# Mutating a helical minibinder against MutT

The target is the 8-oxo-dGTP pyrophosphatase MutT, a NUDIX enzyme from the Rhizobium/Agrobacterium group: MKRGSKAVKISSEPSVIEQAGALCFRITADGTKEMLLVGSRRNGRWGLPKGHMDPGETSHAAAAREAFEEAGIRGTISEAIVGSFLYSKDSSPSRYRVIVHELSVTSVEDSYPETGLRAREWFSLEQAREIAGHDGLRTLLSSIV

The starting design is a 75-residue minibinder: SEERLRRRAEAAIDRLEAMREEMAEEGYSTDRAEEALEELREVFDDGDYRELVRMYESAIKKIERYIRAADAAAQ

In silico complex, binder last:
Amino acid sequence: MKRGSKAVKISSEPSVIEQAGALCFRITADGTKEMLLVGSRRNGRWGLPKGHMDPGETSHAAAAREAFEEAGIRGTISEAIVGSFLYSKDSSPSRYRVIVHELSVTSVEDSYPETGLRAREWFSLEQAREIAGHDGLRTLLSSIV
Amino acid sequence: SEERLRRRAEAAIDRLEAMREEMAEEGYSTDRAEEALEELREVFDDGDYRELVRMYESAIKKIERYIRAADAAAQ
């Protein structure tokens, strides 16, 4: 019959806000690999140091910057992308995609821009998989060794 | 007092909202301000007003850095 067309919706794809985050690793004296997570004191949700890329900033540069600003971490950032994950907040329709780079930690500073705003703590990879506060992050951590 | 801290927290949210609106009018991305507002409102609902003010101060510094970088890129 003449028409089966549906109404054309003027819509865009859901917006996704790009961010970069750092998987900060260190090797303990006994050879065990540990990673750093930061936590919200308010809800105890643990995740990576992460944030927005500034104009002209690469994702690995942003990841290294956020690791220092949020957690006082300095080290060597890899340009290789480990992976990415999506997350959203219950109170908002916004979605975030976090591009993840590995950082080999060389020092941990006691004074840094966001000192005291979030807890920071070292976890084994297994512990990090259990405590990570976002499903997408848990999936990413499960995909690496 | 808690009421004084509550009013400071409300003022911080209002200032950040005003900044978000001005940034939108001037053509800047508002993503940072919107994310910060979401977080501040959650903390306000929890009654953690002192923490909220510290989070606001951190958010403003990050937004100002973004604006400077965006202005420099537009040169």
């Amino acid at each position: 019959m003449k028409r089966g067309s549906k109404a054309v919706k003027i819509s865009s794809e859901p917006s996704v806000i790009e961010q970069a985050g750092a998987l900060c690793f260190r090797i303990t004296a006994d050879g065990t690999k540990e990673m750093l997570l930061v936590g919200s004191r308010r809800n105890g949700r643990w995740g990576l140091p992460k944030g927005h890329m500034d104009p002209g900033e690469t994702s690995h540069a942003a990841a290294a910057r956020e690791a220092f600003e949020e957690a006082g971490i300095r080290g060597t950032i890899s340009e290789a992308i480990v992976g990415s994950f999506l997350y959203s907040k219950d109170s908002s329709p916004s979605r975030y995609r976090v591009i993840v780079h590995e950082l080999s930690v060389t020092s941990v500073e006691d004074s840094y821009p966001e000192t005291g705003l979030r807890a920071r703590e070292w976890f084994s990879l297994e512990q990090a998989r259990e405590i990570a506060g976002h499903d997408g992050l848990r999936t990413l951590l499960s995909s690496i060794v | 007092s808690e009421e004084r801290l509550r009013r400071r927290a409300e003022a911080a949210i209002d200032r950040l909202e005003a900044m978000r609106e001005e940034m939108a009018e001037e053509g800047y991305s508002t993503d940072r301000a919107e994310e910060a507002l979401e977080e501040l409102r959650e903390v306000f609902d929890d009654g953690d007003y002192r923490e909220l003010v510290r989070m606001y101060e951190s958010a403003i510094k990050k937004i100002e850095r973004y604006i400077r970088a965006a202005d420099a890129a537009a040169q």

The site includes the target's loops around Arg42, His52–Pro55, Lys89 and Glu114–Leu117, and a helix carrying Glu66, Glu69 and Glu70. The binder meets it with its second and third helices. All structures and outcomes here are computed, not measured.

Each mutant is made from and compared with the current lead, initially the starting design. Residues belong to the binder unless marked as the target's.

## Asp46Pro and Ser58Lys

Problem: Asp46 in helix 2 forms a salt bridge with target Arg42, while Ser58 in helix 3 grazes target Glu114 and Leu117. Do Asp46Pro and Ser58Lys together raise, lower or preserve predicted binding?

Solution: They preserve it, and the lead stays. Pro46 gives up its salt bridge, while Lys58 packs against both target residues and pairs with the glutamate. Loss and gain may cancel, or both may be minor.

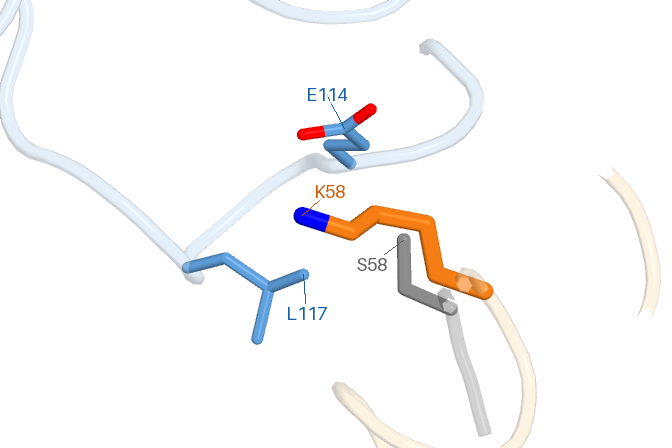
Ser58Lys beside target Glu114 and Leu117, with the old side chain gray, the new one orange and target residues blue. Only one of the repeated predictions is pictured each time, with dashes for its possible hydrogen bonds; only those that persist from model to model count as bonds in the text.

## Arg32Tyr and Glu39His

Problem: In helix 2, Arg32 packs on target His52, hydrogen-bonds to the backbone of target Met53 and forms a salt bridge with target Asp54. Glu39 brushes target Arg42 and Lys89. True or false: Arg32Tyr with Glu39His would outperform the lead.

Solution: False; predicted binding is far weaker. Tyr32 keeps only the packing, His39 finds no steady partner, and Glu38 loses a hydrogen bond to target Ser92. Arginine's lost polar contacts are a plausible cause, though two positions change.

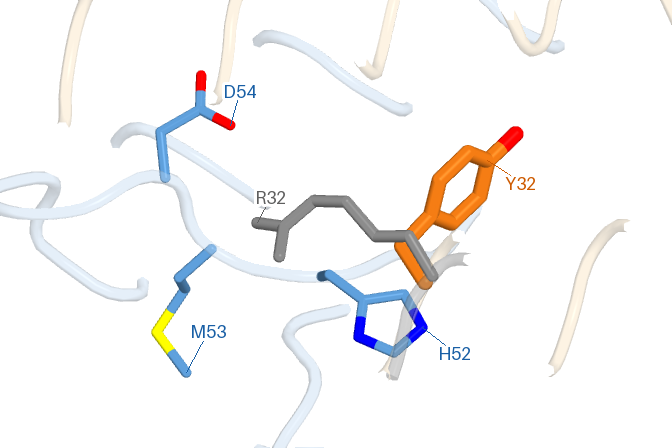
Arg32Tyr with target His52, Met53 and Asp54.

## Arg32Trp

Problem: Consider Arg32Trp alone, replacing the arginine that spans target His52 to Asp54. What happens to predicted binding?

Solution: It falls sharply. Trp32 still packs on target His52, and Glu35 and Glu38 gain some packing, but the backbone hydrogen bond and salt bridge disappear. A large neutral ring apparently cannot replace a positive charge here.

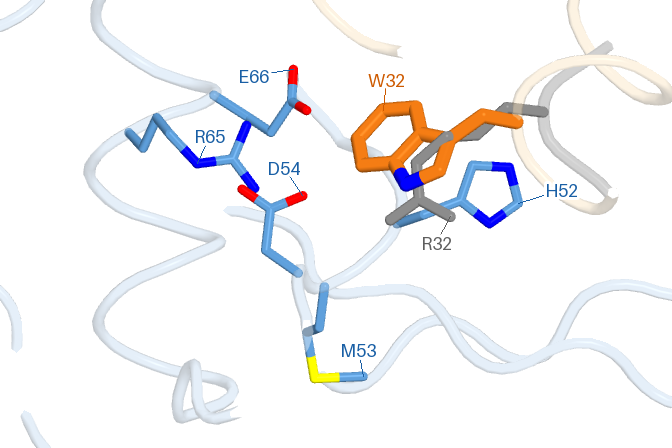
Arg32Trp among target His52, Met53, Asp54, Arg65 and Glu66.

## Glu35Asp and Lys62Arg

Problem: Glu35 in helix 2 hydrogen-bonds to target Gln19, His52 and Tyr87, pairs with target Lys89 and packs on target Tyr96. Lys62 in helix 3 pairs with target Glu66, Glu70 and Glu114. Do Glu35Asp and Lys62Arg compromise binding?

Solution: No, they are predicted to strengthen it, and this mutant becomes the lead. The shorter Asp35 hydrogen-bonds to target His52 and Tyr96 and keeps its salt bridge. Arg62 pairs with target Glu66, Glu69 and Glu114, despite lying near target Arg65. Glu38 moves from target Ser92 to Ser91, and Met55 now packs on target Leu117. Both mutations keep their charge and may fit it better, but neither can be credited alone.

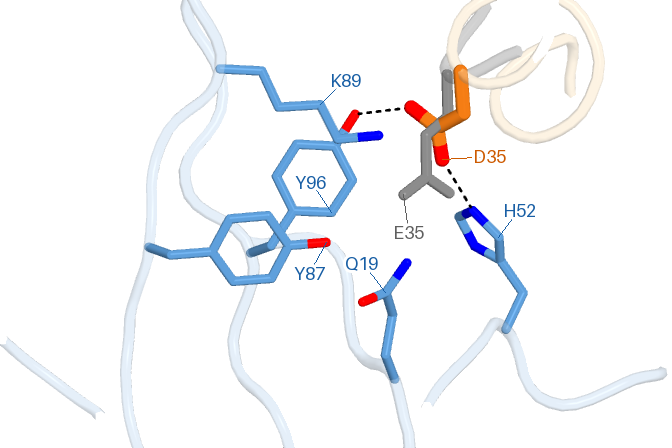
Glu35Asp with target Gln19, His52, Tyr87, Lys89 and Tyr96.

## Asp31Glu and Arg32Tyr

Problem: Asp31 packs on target Ile17, next to Arg32 and its salt bridge to target Asp54. Indicate how Asp31Glu with Arg32Tyr affects predicted binding.

Solution: It drops steeply. The mutant cannot be placed reliably on the target, so its contacts are unknown. Losing Arg32 may be enough to explain the result.

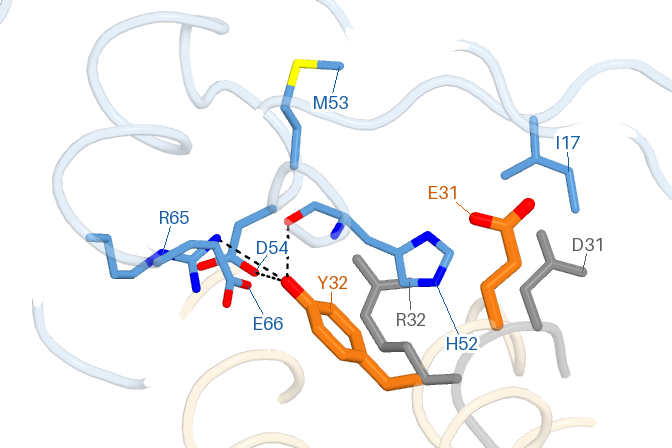
Arg32Tyr and Asp31Glu near target Ile17, His52, Met53, Asp54, Arg65 and Glu66.

## Arg32Gln

Problem: Arg32Gln puts a neutral, polar side chain where arginine engages target His52, Met53 and Asp54. True or false: this mutant would beat the lead.

Solution: False, it is predicted to underperform, though less severely than the aromatic mutants. Gln32 retains only the packing on target His52. Polarity seems insufficient without arginine's reach and charge.

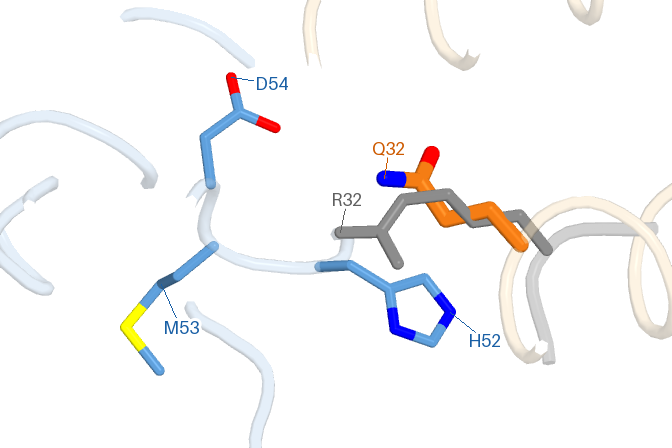
Arg32Gln beside target His52, Met53 and Asp54.

## Arg32Tyr

Problem: Now consider Arg32Tyr by itself, at the same contact with target His52 to Asp54. Does it raise, lower or preserve predicted binding?

Solution: It lowers it greatly. Tyr32 rests on target His52 without either of arginine's polar contacts. This mutation alone could therefore account for both earlier tyrosine results.

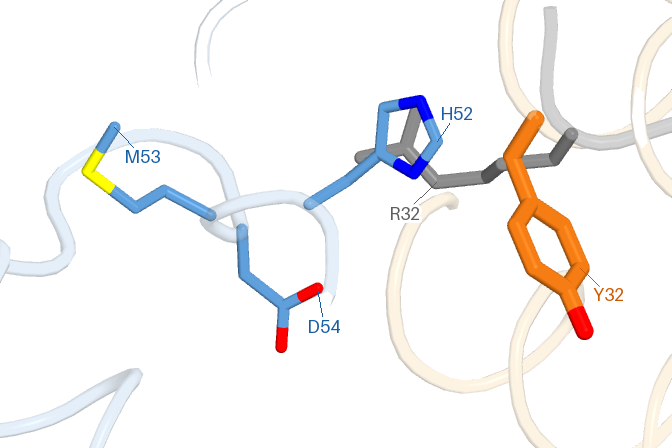
Arg32Tyr alone, shown with target His52, Met53 and Asp54.

## Gly27Gln and Arg65Lys

Problem: Gly27, in a loop, skims target Arg3 to Ser5. The binder's Arg65, in helix 3, pairs with target Asp54 and Glu69 and packs against the target's own Arg65. Do Gly27Gln and Arg65Lys compromise binding?

Solution: Yes, severely, in the prediction. Gln27 gains a hydrogen bond to target Arg3 and packs on target Lys6. Lys65 keeps target Glu69 but loses target Asp54, and Ser58 loses a hydrogen bond to target Glu114. Arginine's broader tip may be needed to span both acids, though replacing a flexible loop glycine could also cost.

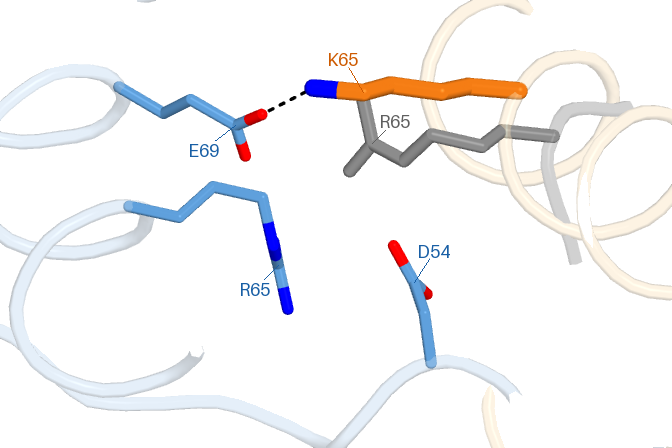
Arg65Lys with target Asp54, Arg65 and Glu69.

## Met55Trp

Problem: Met55 in helix 3 packs on target Leu117. Indicate whether Met55Trp raises, lowers or preserves predicted binding.

Solution: It raises it, and the mutant becomes the lead. Trp55 packs on both target Leu117 and Arg118. Glu39 loses a salt bridge to target Arg118, while Glu38 gains one to target Lys89. The broad indole ring probably helps by covering more of the leucine and the arginine beside it.

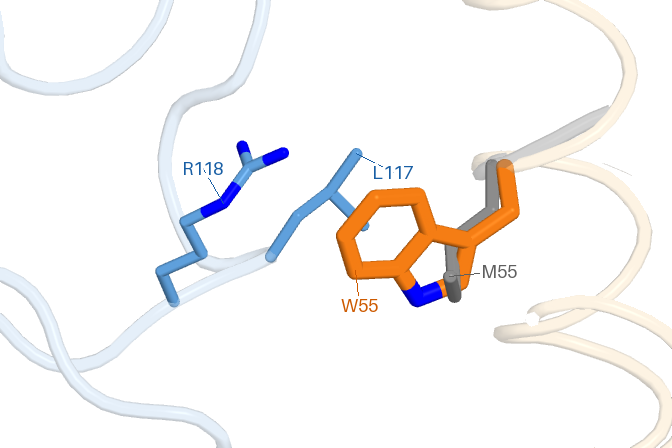
Met55Trp against target Leu117 and Arg118.

## Arg32Tyr and Glu57Gly

Problem: Arg32 still holds target His52 to Asp54, while Glu57 in helix 3 has no steady target contact. True or false: Arg32Tyr with Glu57Gly would outperform the lead.

Solution: False; it is predicted to fall far behind. This time Tyr32 hydrogen-bonds to target Asp54 and the backbone of target His52, yet neutral hydrogen bonds seem a poor substitute for the charge. Gly57 contacts nothing steadily and may loosen the helix. Asp48 and Glu51 also lose their salt bridges to target Arg42, while Glu42 gains one.

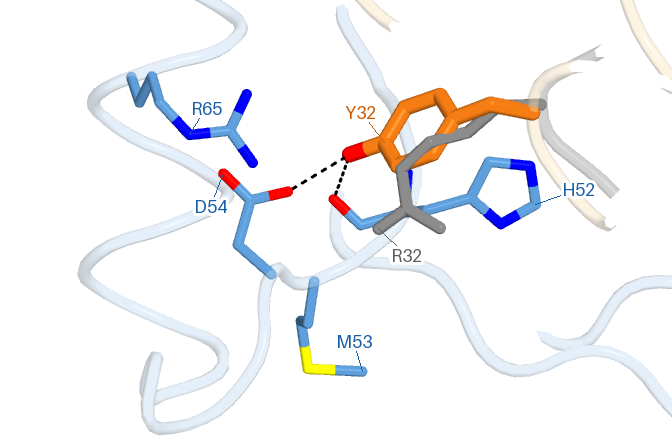
Arg32Tyr near target His52, Met53, Asp54 and Arg65.

## Val43Ala

Problem: Val43 in helix 2 packs on target Arg42. Consider Val43Ala: does predicted binding rise, fall or hold?

Solution: It holds, and the lead stays. Ala43 hardly reaches the arginine, and Asp35 loses its packing on target Tyr96. These contacts appear to contribute little.

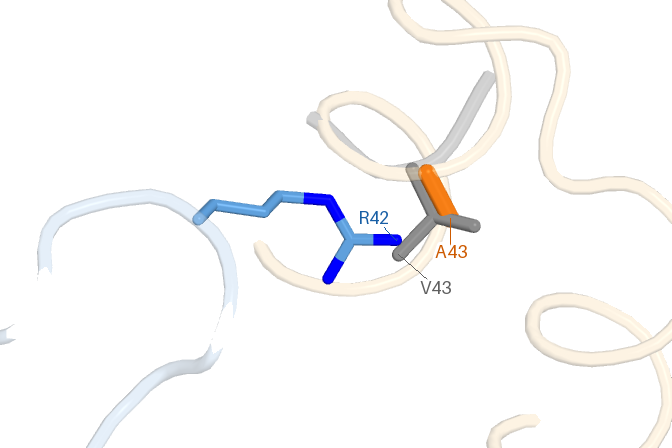
Val43Ala next to target Arg42.

## Asp35Met and Asp48Glu

Problem: Asp35 makes polar contacts with target His52, Lys89 and Tyr96, and Asp48, in a loop, pairs with target Arg42. Do Asp35Met and Asp48Glu compromise binding?

Solution: No, predicted binding is about the same, and the lead is kept. Met35 packs on the same target residues, while Glu48 has no lasting contact. Nonpolar packing may stand in for polar bonds at position 35, and the loop's salt bridge seems dispensable.

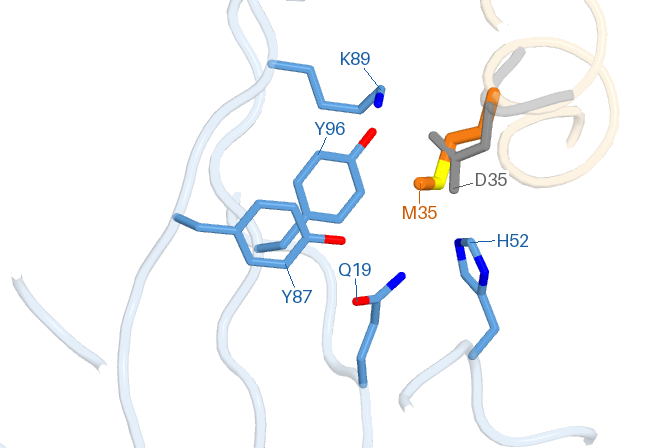
Asp35Met among target Gln19, His52, Tyr87, Lys89 and Tyr96.

## Tyr66His

Problem: Tyr66 in helix 3 packs on target Pro55. Indicate what Tyr66His does to predicted binding.

Solution: It weakens it greatly. His66 still packs on the proline, and little else changes, so the contacts do not explain the size of the loss. A smaller, more polar ring may cover proline less well.

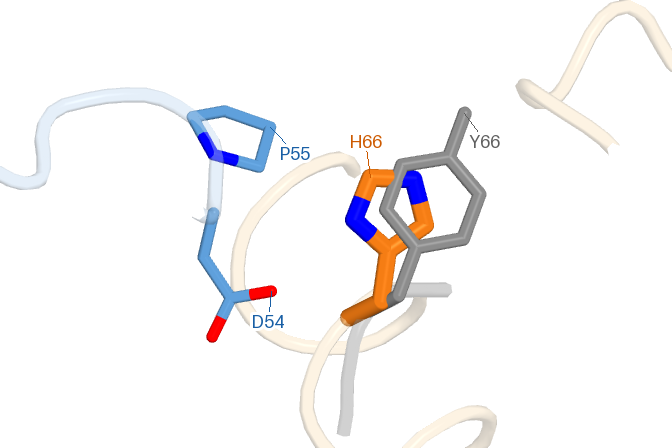
Tyr66His beside target Asp54 and Pro55.

## Arg65Gln and Ala70Gly

Problem: The binder's Arg65 bridges target Asp54 and Glu69, and Ala70 in the same helix grazes target Pro55. True or false: Arg65Gln with Ala70Gly would beat the lead.

Solution: False, it is predicted to do far worse, and no trustworthy pose emerges. Glutamine cannot form salt bridges, and glycine tends to destabilize helices; either could contribute.

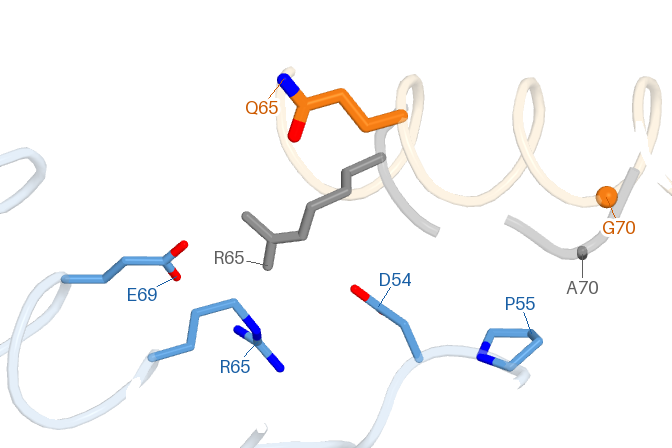
The Arg65Gln and Ala70Gly mutant laid onto the earlier design's pose, with target Asp54, Pro55, Arg65 and Glu69.

## Asp48Trp and Arg54Gln

Problem: Asp48 pairs with target Arg42. Arg54 in helix 3 hydrogen-bonds to the backbone of target Thr115 and packs on target Leu117. Consider Asp48Trp with Arg54Gln: how does predicted binding respond?

Solution: It falls a long way. Trp48 packs on target Arg41 and Arg42, while Val43 and Glu51 lose their contacts with the latter. Gln54 only brushes target Leu117. The bulky tryptophan may disrupt its neighbours, but the two effects are not separated.

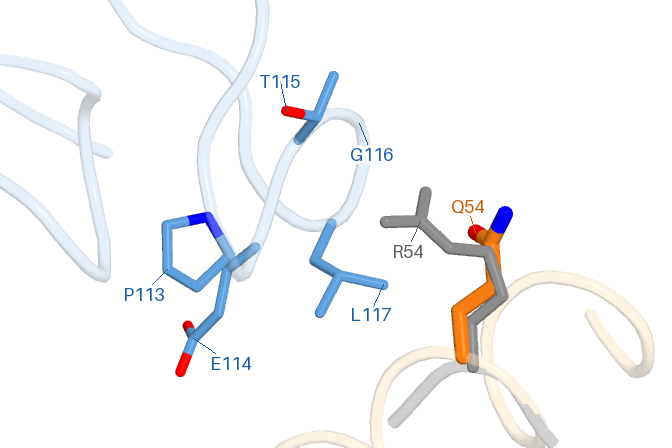
Arg54Gln along the target loop from Pro113 to Leu117.

## Arg54Phe

Problem: Arg54Phe changes only the residue contacting target Thr115 and Leu117. Does it compromise binding?

Solution: No, predicted binding is intact, and the lead stays. Phe54 loses the hydrogen bond and scarcely meets the leucine, so those contacts seem optional. This shifts suspicion toward Asp48Trp in the previous mutant, without clearing glutamine.

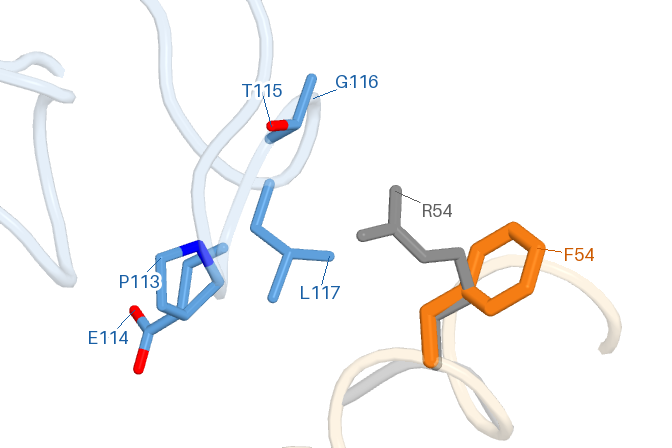
Arg54Phe beside target Pro113 through Leu117.

## Asp31Asn and Val43Gln

Problem: Asp31 packs on target Ile17, and Val43 on target Arg42. Do Asp31Asn and Val43Gln together raise, lower or preserve predicted binding?

Solution: They lower it sharply. The binder shifts, putting Asn31 on target His52 and leaving Gln43 with little contact. Arg32 leaves target His52 and Met53 and pairs with target Glu69, close to the like charge of target Arg65. Displacing Arg32 may be the cost, though which mutation drives the shift is unclear.

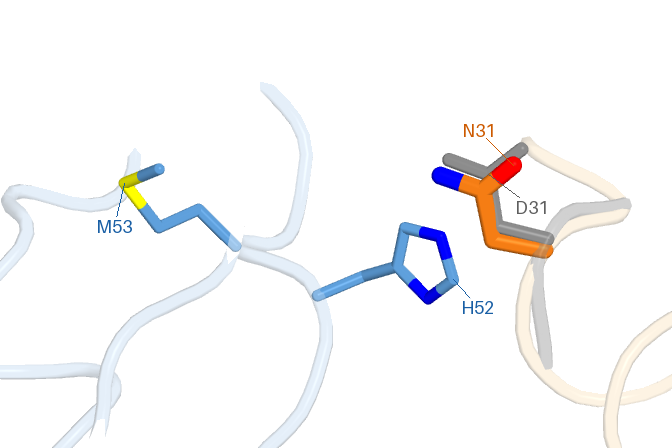
Asp31Asn with target His52 and Met53, the old binder laid onto the new pose.

## Glu51Ala and Ala70Ile

Problem: Glu51 in helix 3 pairs with target Arg41 and Arg42, while Ala70 lies lightly against target Pro55. True or false: Glu51Ala with Ala70Ile would outperform the lead.

Solution: False, it is predicted to underperform. Ile70 packs on the proline, but Ala51 loses its salt bridges and merely grazes target Leu117. Asp48 also lets go of target Arg42. The lost charge pairing probably outweighs any benefit from packing.

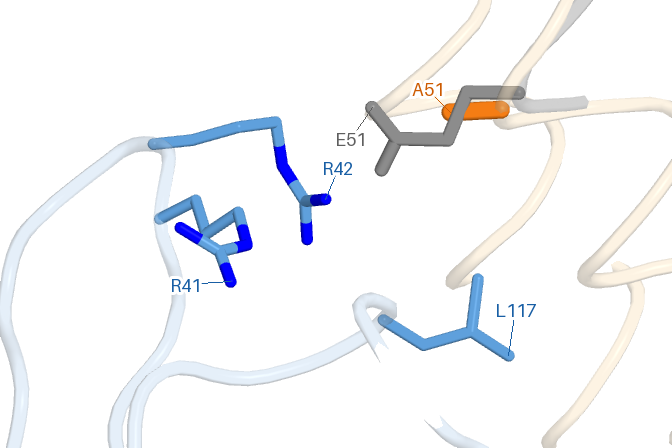
Glu51Ala with target Arg41, Arg42 and Leu117.

## The final design

The best design carries Glu35Asp, Met55Trp and Lys62Arg: SEERLRRRAEAAIDRLEAMREEMAEEGYSTDRAEDALEELREVFDDGDYRELVRWYESAIKRIERYIRAADAAAQ

Its modelled interface is confident, and its predicted binding is far better than the starting design's.

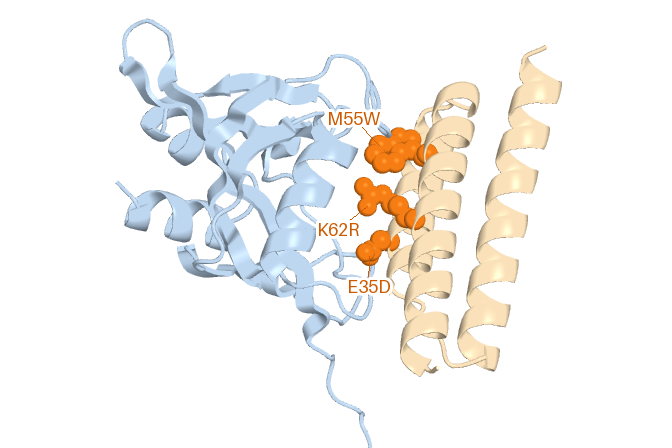
The final complex, target pale blue and binder pale orange, with side chains that differ from the start as orange spheres.

## What this target wants

The predictions favor arginine at position 32, where it reaches target Met53 and Asp54; tyrosine, tryptophan and glutamine all fare worse. They also favor tryptophan at 55 against target Leu117 and Arg118, and tyrosine over histidine at 66 against target Pro55.

Evidence from paired mutations supports Arg62 and Arg65 facing the target's acidic patch, Asp31 beside target Ile17, and Glu51 facing target Arg41 and Arg42. Position 35 suits aspartate and appears to accept methionine. There is some freedom elsewhere, with Ala43, Phe54 and the Pro46–Lys58 pair tolerated.

Above all, the predictions argue against removing the positive charge at 32. Less conclusively, they discourage replacing Arg65, putting a bulky ring at 48 and introducing glycine into helix 3.